The target is precorrin-6A synthase (deacetylating) from Mycobacterium.

Target sequence: MQALTARHRIPLNDVGEPVLITTGRQLRERGLTGSAVVMLDADCAFRGCPPQTRIWWGAYLGTEHELLVAGTVGEVGARIVELRAEARARHGWIMDTYLLRAAE

Starting minibinder sequence: GEGEEEEEEFREVLRTFLEELIDAFADFFRALRNIAERAKSDEEFARRFKENVRMYMVTMRIVMSLLMLAIRQQLRRLRRRQ

Here is the predicted structure of the unmutated complex.
Amino acid sequence: MQALTARHRIPLNDVGEPVLITTGRQLRERGLTGSAVVMLDADCAFRGCPPQTRIWWGAYLGTEHELLVAGTVGEVGARIVELRAEARARHGWIMDTYLLRAAE
Amino acid sequence: GEGEEEEEEFREVLRTFLEELIDAFADFFRALRNIAERAKSDEEFARRFKENVRMYMVTMRIVMSLLMLAIRQQLRRLRRRQ
């Protein structure tokens, strides 16, 4: 979480609320309430969230191959899916993490 | 009751994390196997192997830190109910 928030320059007041740490499967089954960090999600579960949901997505955090994308699911979701696939093809593997916040 | 539902939820969350970690390990080992199969020289193999292992270790450290926080969140929920 700290690395993801630092890389995206997320304002502290936006991340200071309680944050659930969960998986893509749990996100799909239970939906998003408030803020959640989703890890180890092979299926881009953020696609099931409302388009106004805010997302801060990252992969290979802390490395020279770090990838970062931020916006709403409607704005950047398709781009994240494409970038994830390209990166996995390039490196042979991927571990991505993302922070979601429900729209107010 | 609620205590049983919370314990079942805790086990399901842990199982899901473990399954996803196993899939991530499988992905990484496939990448290493591809490097071994496609490297044109021992020098290229050593370089790509080292780079991938380092990158994976850095990434996994962050993932494991998040997992530890997730476990603490679930344990606090269980202890609050007791």

Every structure and binding outcome described here comes from computational prediction, not from measurement.

According to the prediction, the V13A/A24V/D27S/V63S variant of the binder binds the target far worse than the starting design. Originally, binder D27 forms a salt bridge with target R88 and V63 rests against target L40 and M95, while V13 and A24 make only glancing contact. The variant cannot be placed reliably. Losing both a charge pair and a hydrophobic contact is a plausible cause, though no mutation is isolated.

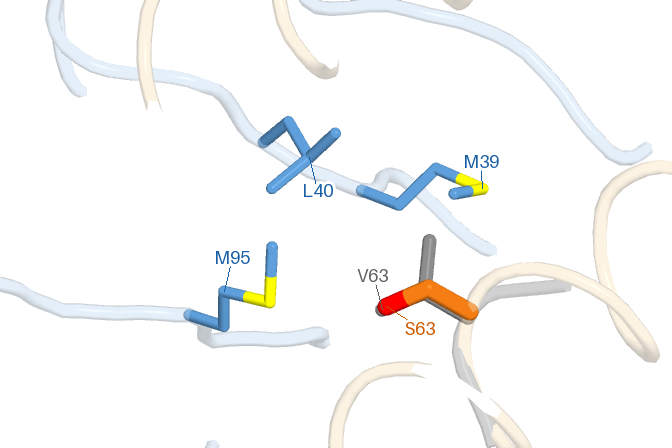
V63S near target M39, L40 and M95, with the old side chain gray, the new one orange and target residues blue. Only one of the repeated predictions is pictured each time, with dashes for its possible hydrogen bonds; some don't hold up in repeat predictions, and the text doesn't count them.

Carrying E51N/R54L/V63I/Q73W, the binder is predicted to bind far worse than the starting design, which remains the current lead. The mutations replace three polar contacts: binder E51 to target H65, R54 to target E64, and Q73 to the backbone of target V19 and I21. Their loss or the added bulk may be responsible, but no dependable binding geometry emerges.

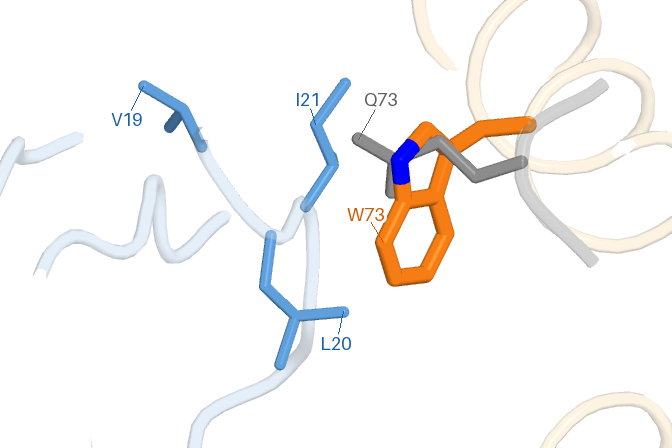
Q73W near target V19, L20 and I21, with the variant laid onto the earlier design's pose.

As far as predicted binding goes, V63Q is detrimental. Binder valine packs against target L40 and M95; glutamine keeps the M95 contact and hydrogen-bonds to target T97 and the L40 backbone. Although contacts also appear elsewhere, E9, T16 and F17 in the binder's first helix lose their hold on target R30, R25 and T23, which may outweigh the gains.

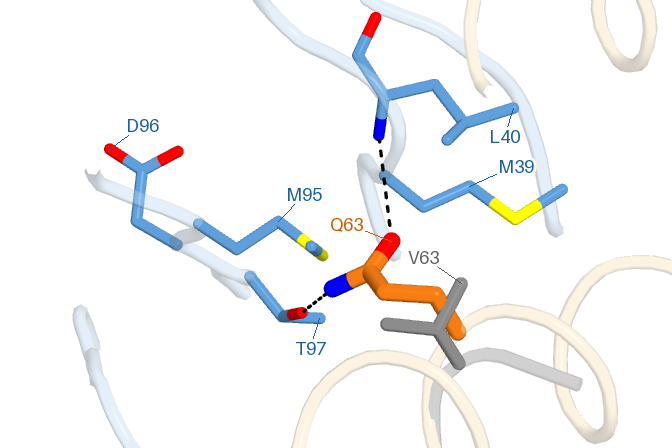
V63Q beside target M39, L40, M95, D96 and T97.

The prediction has the E12F/V58D variant binding far worse than the current lead. Binder position 12 only skims the target with either residue. Binder V58 lies against target T63, whereas aspartate hardly reaches it, and binder V63 loses contact with target L40. A carboxylate is costly to strip of water and may suit this site poorly, though E12F could share the blame.

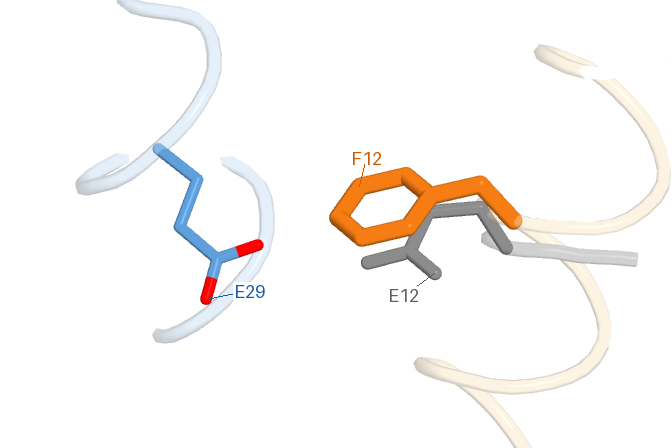
E12F near target E29, with the old binder laid onto the new pose.

With T59N, the binder is expected to bind better, and this design becomes the current lead. In the binder's second helix, threonine packs against target W93 and M95. Asparagine lies against target Y60 and M95 and hydrogen-bonds to the backbone of Y60 and L61. Its amide appears to reach main-chain groups that the shorter threonine cannot.

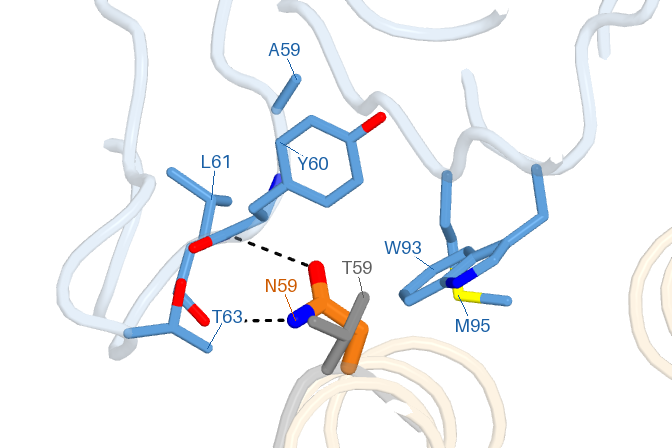
T59N among target A59, Y60, L61, T63, W93 and M95.

For modelled binding, E9S/E20T/D27Y/R54Q is detrimental. Each original binder residue forms a salt bridge, with target R30, R25, R88 and E64 respectively. Afterwards, binder S9 and Q54 have no lasting partner, T20 hydrogen-bonds to target Q26, and Y27 engages target L40 and W93. The binder shifts on the target, and its new contacts apparently fail to replace the charge pairs.

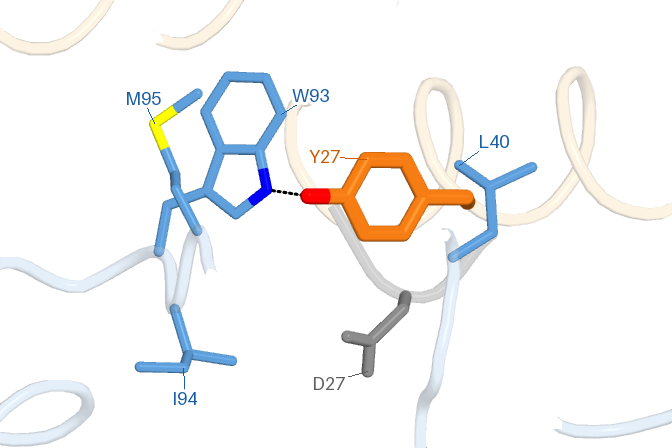
D27Y near target L40, W93, I94 and M95, with the old binder laid onto the new pose.

According to the prediction, the M60F variant binds far worse than the current lead. Binder methionine fits against target M95, which phenylalanine only grazes. Binder D27 and A31 also lose their packing against target W93. A rigid ring seems unable to follow a surface that the flexible methionine accommodates.

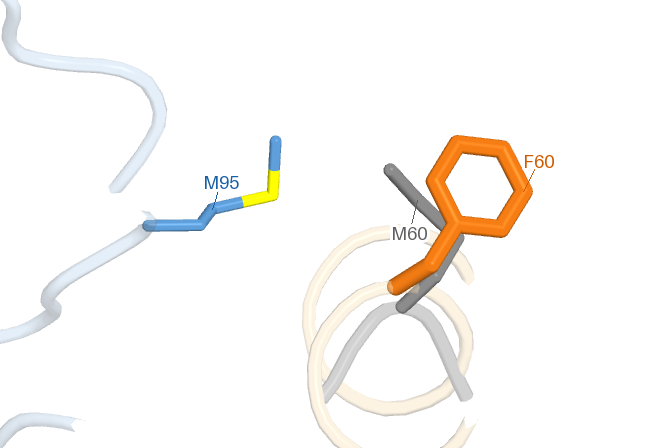
M60F beside target M95.

Carrying A24R/Y56F, the binder is predicted to bind better, and both mutations pass into the current lead. Binder A24 just brushes target L40, while the longer arginine extends lightly across L40, D41, A42, I94 and M95. Binder F56 preserves the tyrosine's packing against target W93 and M95. Either a positive charge near target D41 or the removal of a hydroxyl from nonpolar surroundings could help; the design does not separate them.

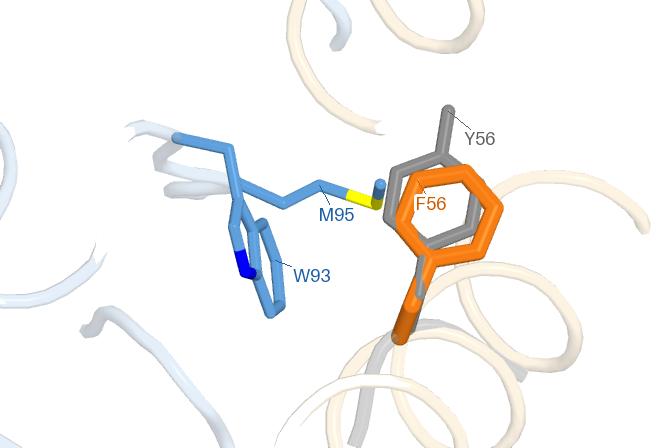
Y56F beside target W93 and M95.

As far as computed binding goes, L21M is neutral, and it is not kept. Methionine in the binder's first helix sits more fully against target L40 than leucine does. Other contacts are both gained and lost, so the closer local fit may be offset elsewhere.

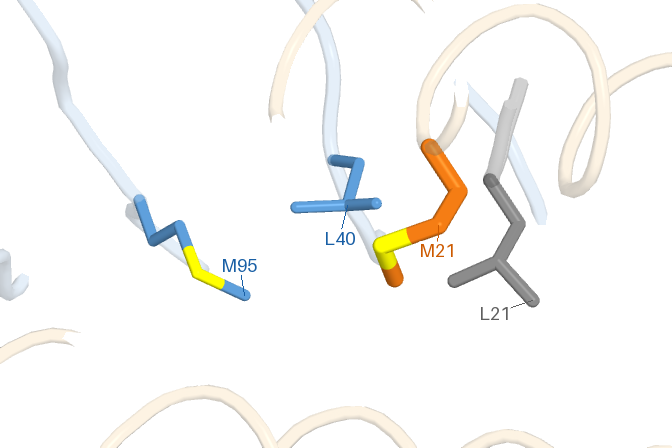
L21M near target L40 and M95.

In the prediction, the E8K variant binds about as well as the current lead, which is retained. Neither residue at binder position 8 makes a persistent target contact, which probably explains why even a charge reversal is tolerated.

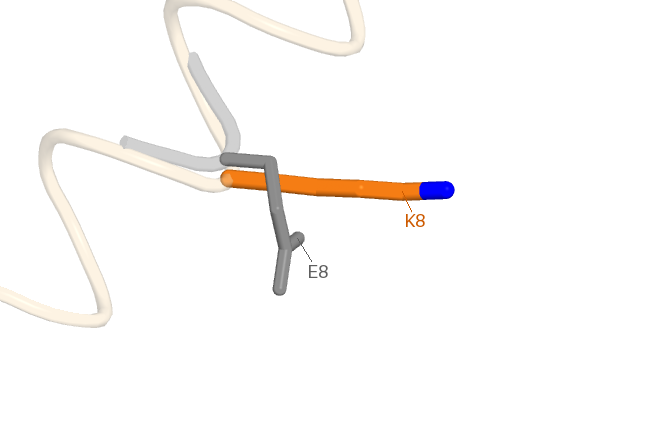
E8K, with no target residue close enough to be drawn.

With N52A/M55A, the binder is expected to bind worse than the current lead. Binder N52 hydrogen-bonds to target W93, and M55 spreads across target Y60, T63, H65, H91 and W93. The alanines give up the hydrogen bond and reach only T63 and W93. Methyl groups seem too small to cover this patch, although the share of each mutation is unknown.

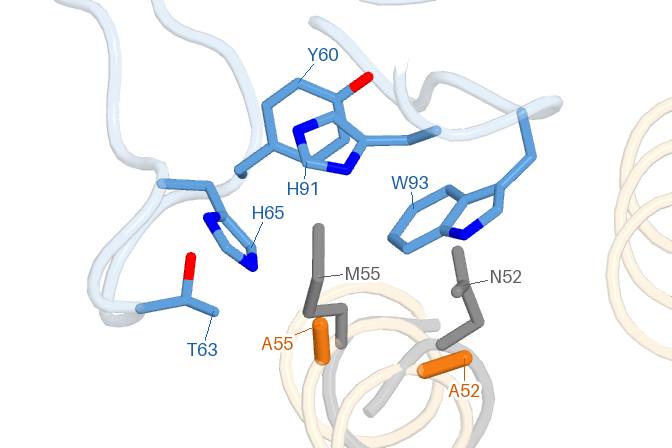
N52A/M55A near target Y60, T63, H65, H91 and W93.

For predicted binding, F56E/I62L is strongly detrimental. In the current lead, binder F56 lies against target W93 and M95, and I62 against target A3 and L61; the variant yields no trustworthy arrangement. Putting a charge against that nonpolar surface is the likelier problem, but the altered branching at 62 may contribute.

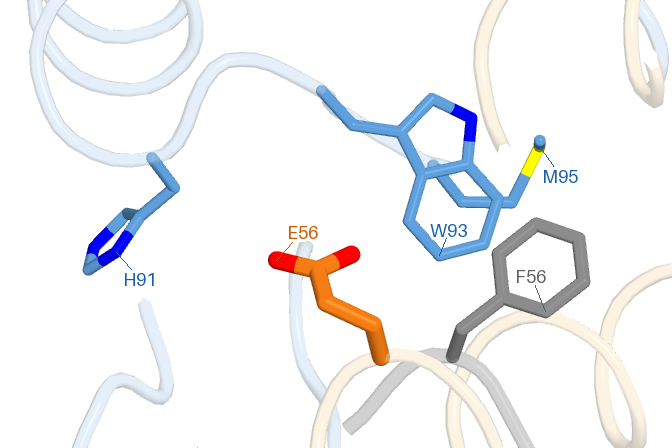
F56E near target H91, W93 and M95.

According to the prediction, the V58I variant binds much like the current lead, and it is not adopted. Binder valine packs against target T63, while isoleucine lightly touches target L61, G62 and T63. The site seems to accept a slightly larger hydrophobic residue without rewarding it.

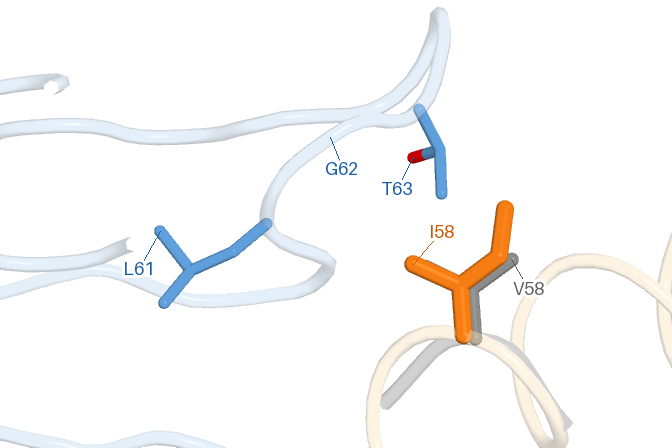
V58I beside target L61, G62 and T63.

Carrying F28L/N59S/L67K/Q74L, the binder is computed to bind far worse than the current lead, and its placement becomes uncertain. Beforehand, binder F28 contacts target W93, N59 bonds to the target L61 backbone, L67 meets target M39, and Q74 has no regular partner. Serine may be too short for the backbone bond, but losing an aromatic ring or introducing a charge beside M39 could matter as much.

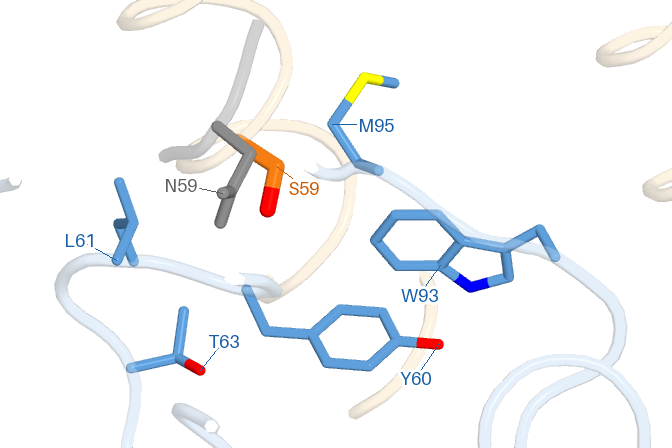
N59S among target Y60, L61, T63, W93 and M95.

As far as modelled binding goes, L69W is detrimental. Tryptophan keeps the binder leucine's contact with target I21 and adds target M1. Along the same helix, however, binder V63 parts from target M95 and L66 from target I21, suggesting that the large ring disturbs its neighbours' fit.

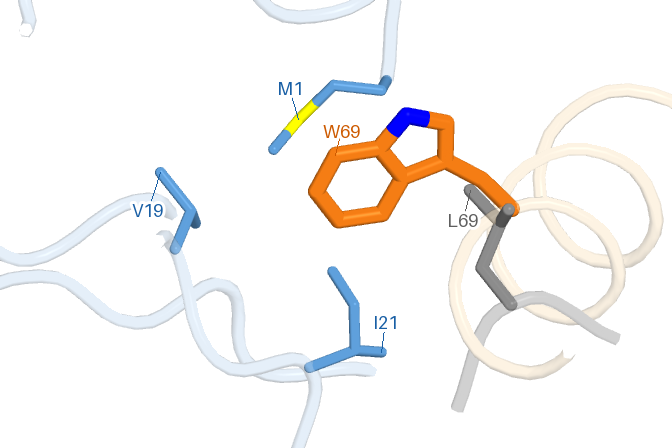
L69W near target M1, V19 and I21.

The prediction has the E19M/V58I/N59Q/V63Q variant binding better, and it becomes the current lead. Binder Q59 retains the bond to the target L61 backbone and the packing against Y60 and M95, and now reaches W93 too. Binder Q63 stays against target L40 and exchanges M95 packing for a hydrogen bond to T97. Binder I58 meets target T63 as valine did, while M19 loses the glutamate's faint contact with target R25. Alone, V63Q is unfavorable in the starting design and V58I is neutral in the previous lead. The value of Q63 may therefore depend on its neighbours, but no single mutation can be credited.

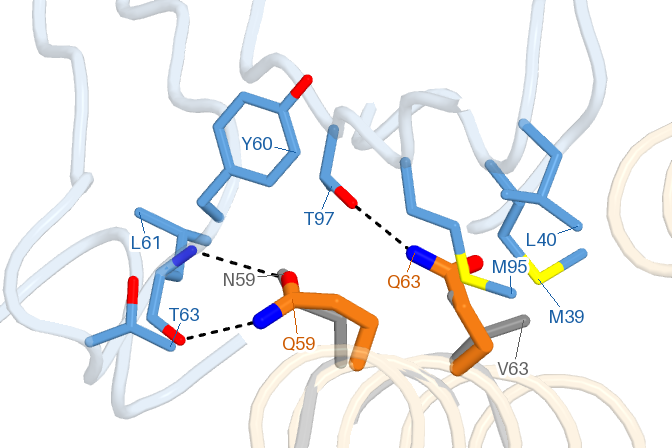
N59Q/V63Q among target M39, L40, Y60, L61, T63, M95 and T97.

With N52Q/Q59R/Q63Y/L69H, the binder is expected to bind far worse than the current lead. The replaced residues supply hydrogen bonds to target W93, L61 and T97, and packing against target I21. No reliable complex emerges, perhaps because larger side chains overfill the hydrogen-bonding sites or because histidine is a poor partner for I21.

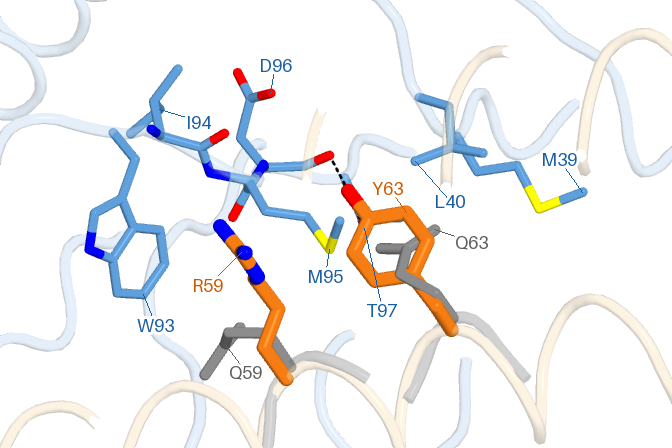
Q59R/Q63Y near target M39, L40, W93, I94, M95, D96 and T97.

For predicted binding, D27H is neutral, and the current lead stands. Binder aspartate forms a salt bridge with target R88; histidine instead hydrogen-bonds to R88 and lies against it. Both touch target W93, so one way of engaging the arginine appears to substitute for the other.

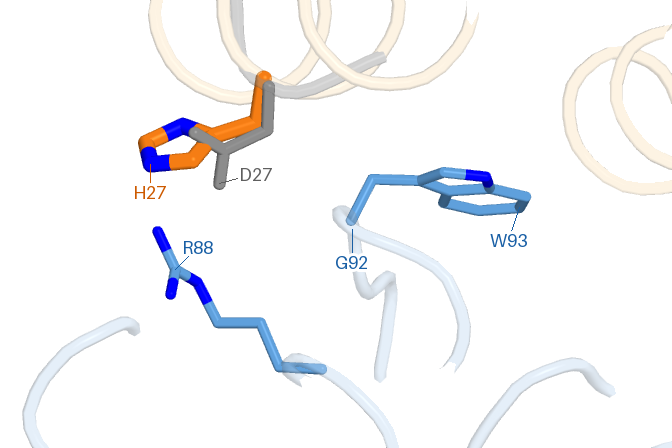
D27H beside target R88, G92 and W93.

The best design overall carries E19M/A24R/Y56F/V58I/T59Q/V63Q relative to the start. It is predicted to bind far better than the starting design, with a confidently modelled interface.

Its sequence is: GEGEEEEEEFREVLRTFLMELIDRFADFFRALRNIAERAKSDEEFARRFKENVRMFMIQMRIQMSLLMLAIRQQLRRLRRRQ

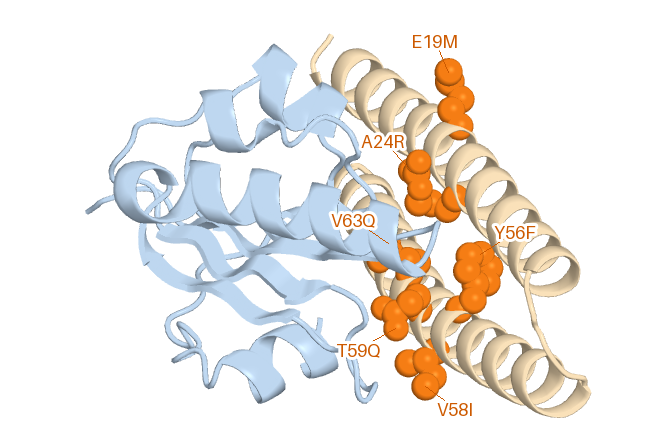
The whole final complex, with the target pale blue, the binder pale orange and side chains that differ from the start as orange spheres.

The predictions favor a binder whose two helices cover target L40, W93 and M95 with closely fitted, largely nonpolar side chains. In the best design these include aromatic rings at binder positions 28 and 56 and flexible methionines at 55 and 60, with aliphatic residues at 58, 62, 66 and 69 continuing the contact along the second helix. Within this surface, an amide at 59 is favored, apparently for reaching the target L61 backbone. Glutamine at 63, bonded to target T97, and arginine at 24 are supported only in combination with other mutations.

Around that core, the predictions favor keeping polar partners: binder E9 for target R30, R54 for target E64, N52 for target W93, and aspartate or histidine at 27 for target R88. They disfavor the bulky rings tried at 60 and 69. They also disfavor designs that remove several salt bridges together, trim 52 and 55 to alanine, or put charges at 56, 58, 59 or 67, although these warnings all come from combined mutations.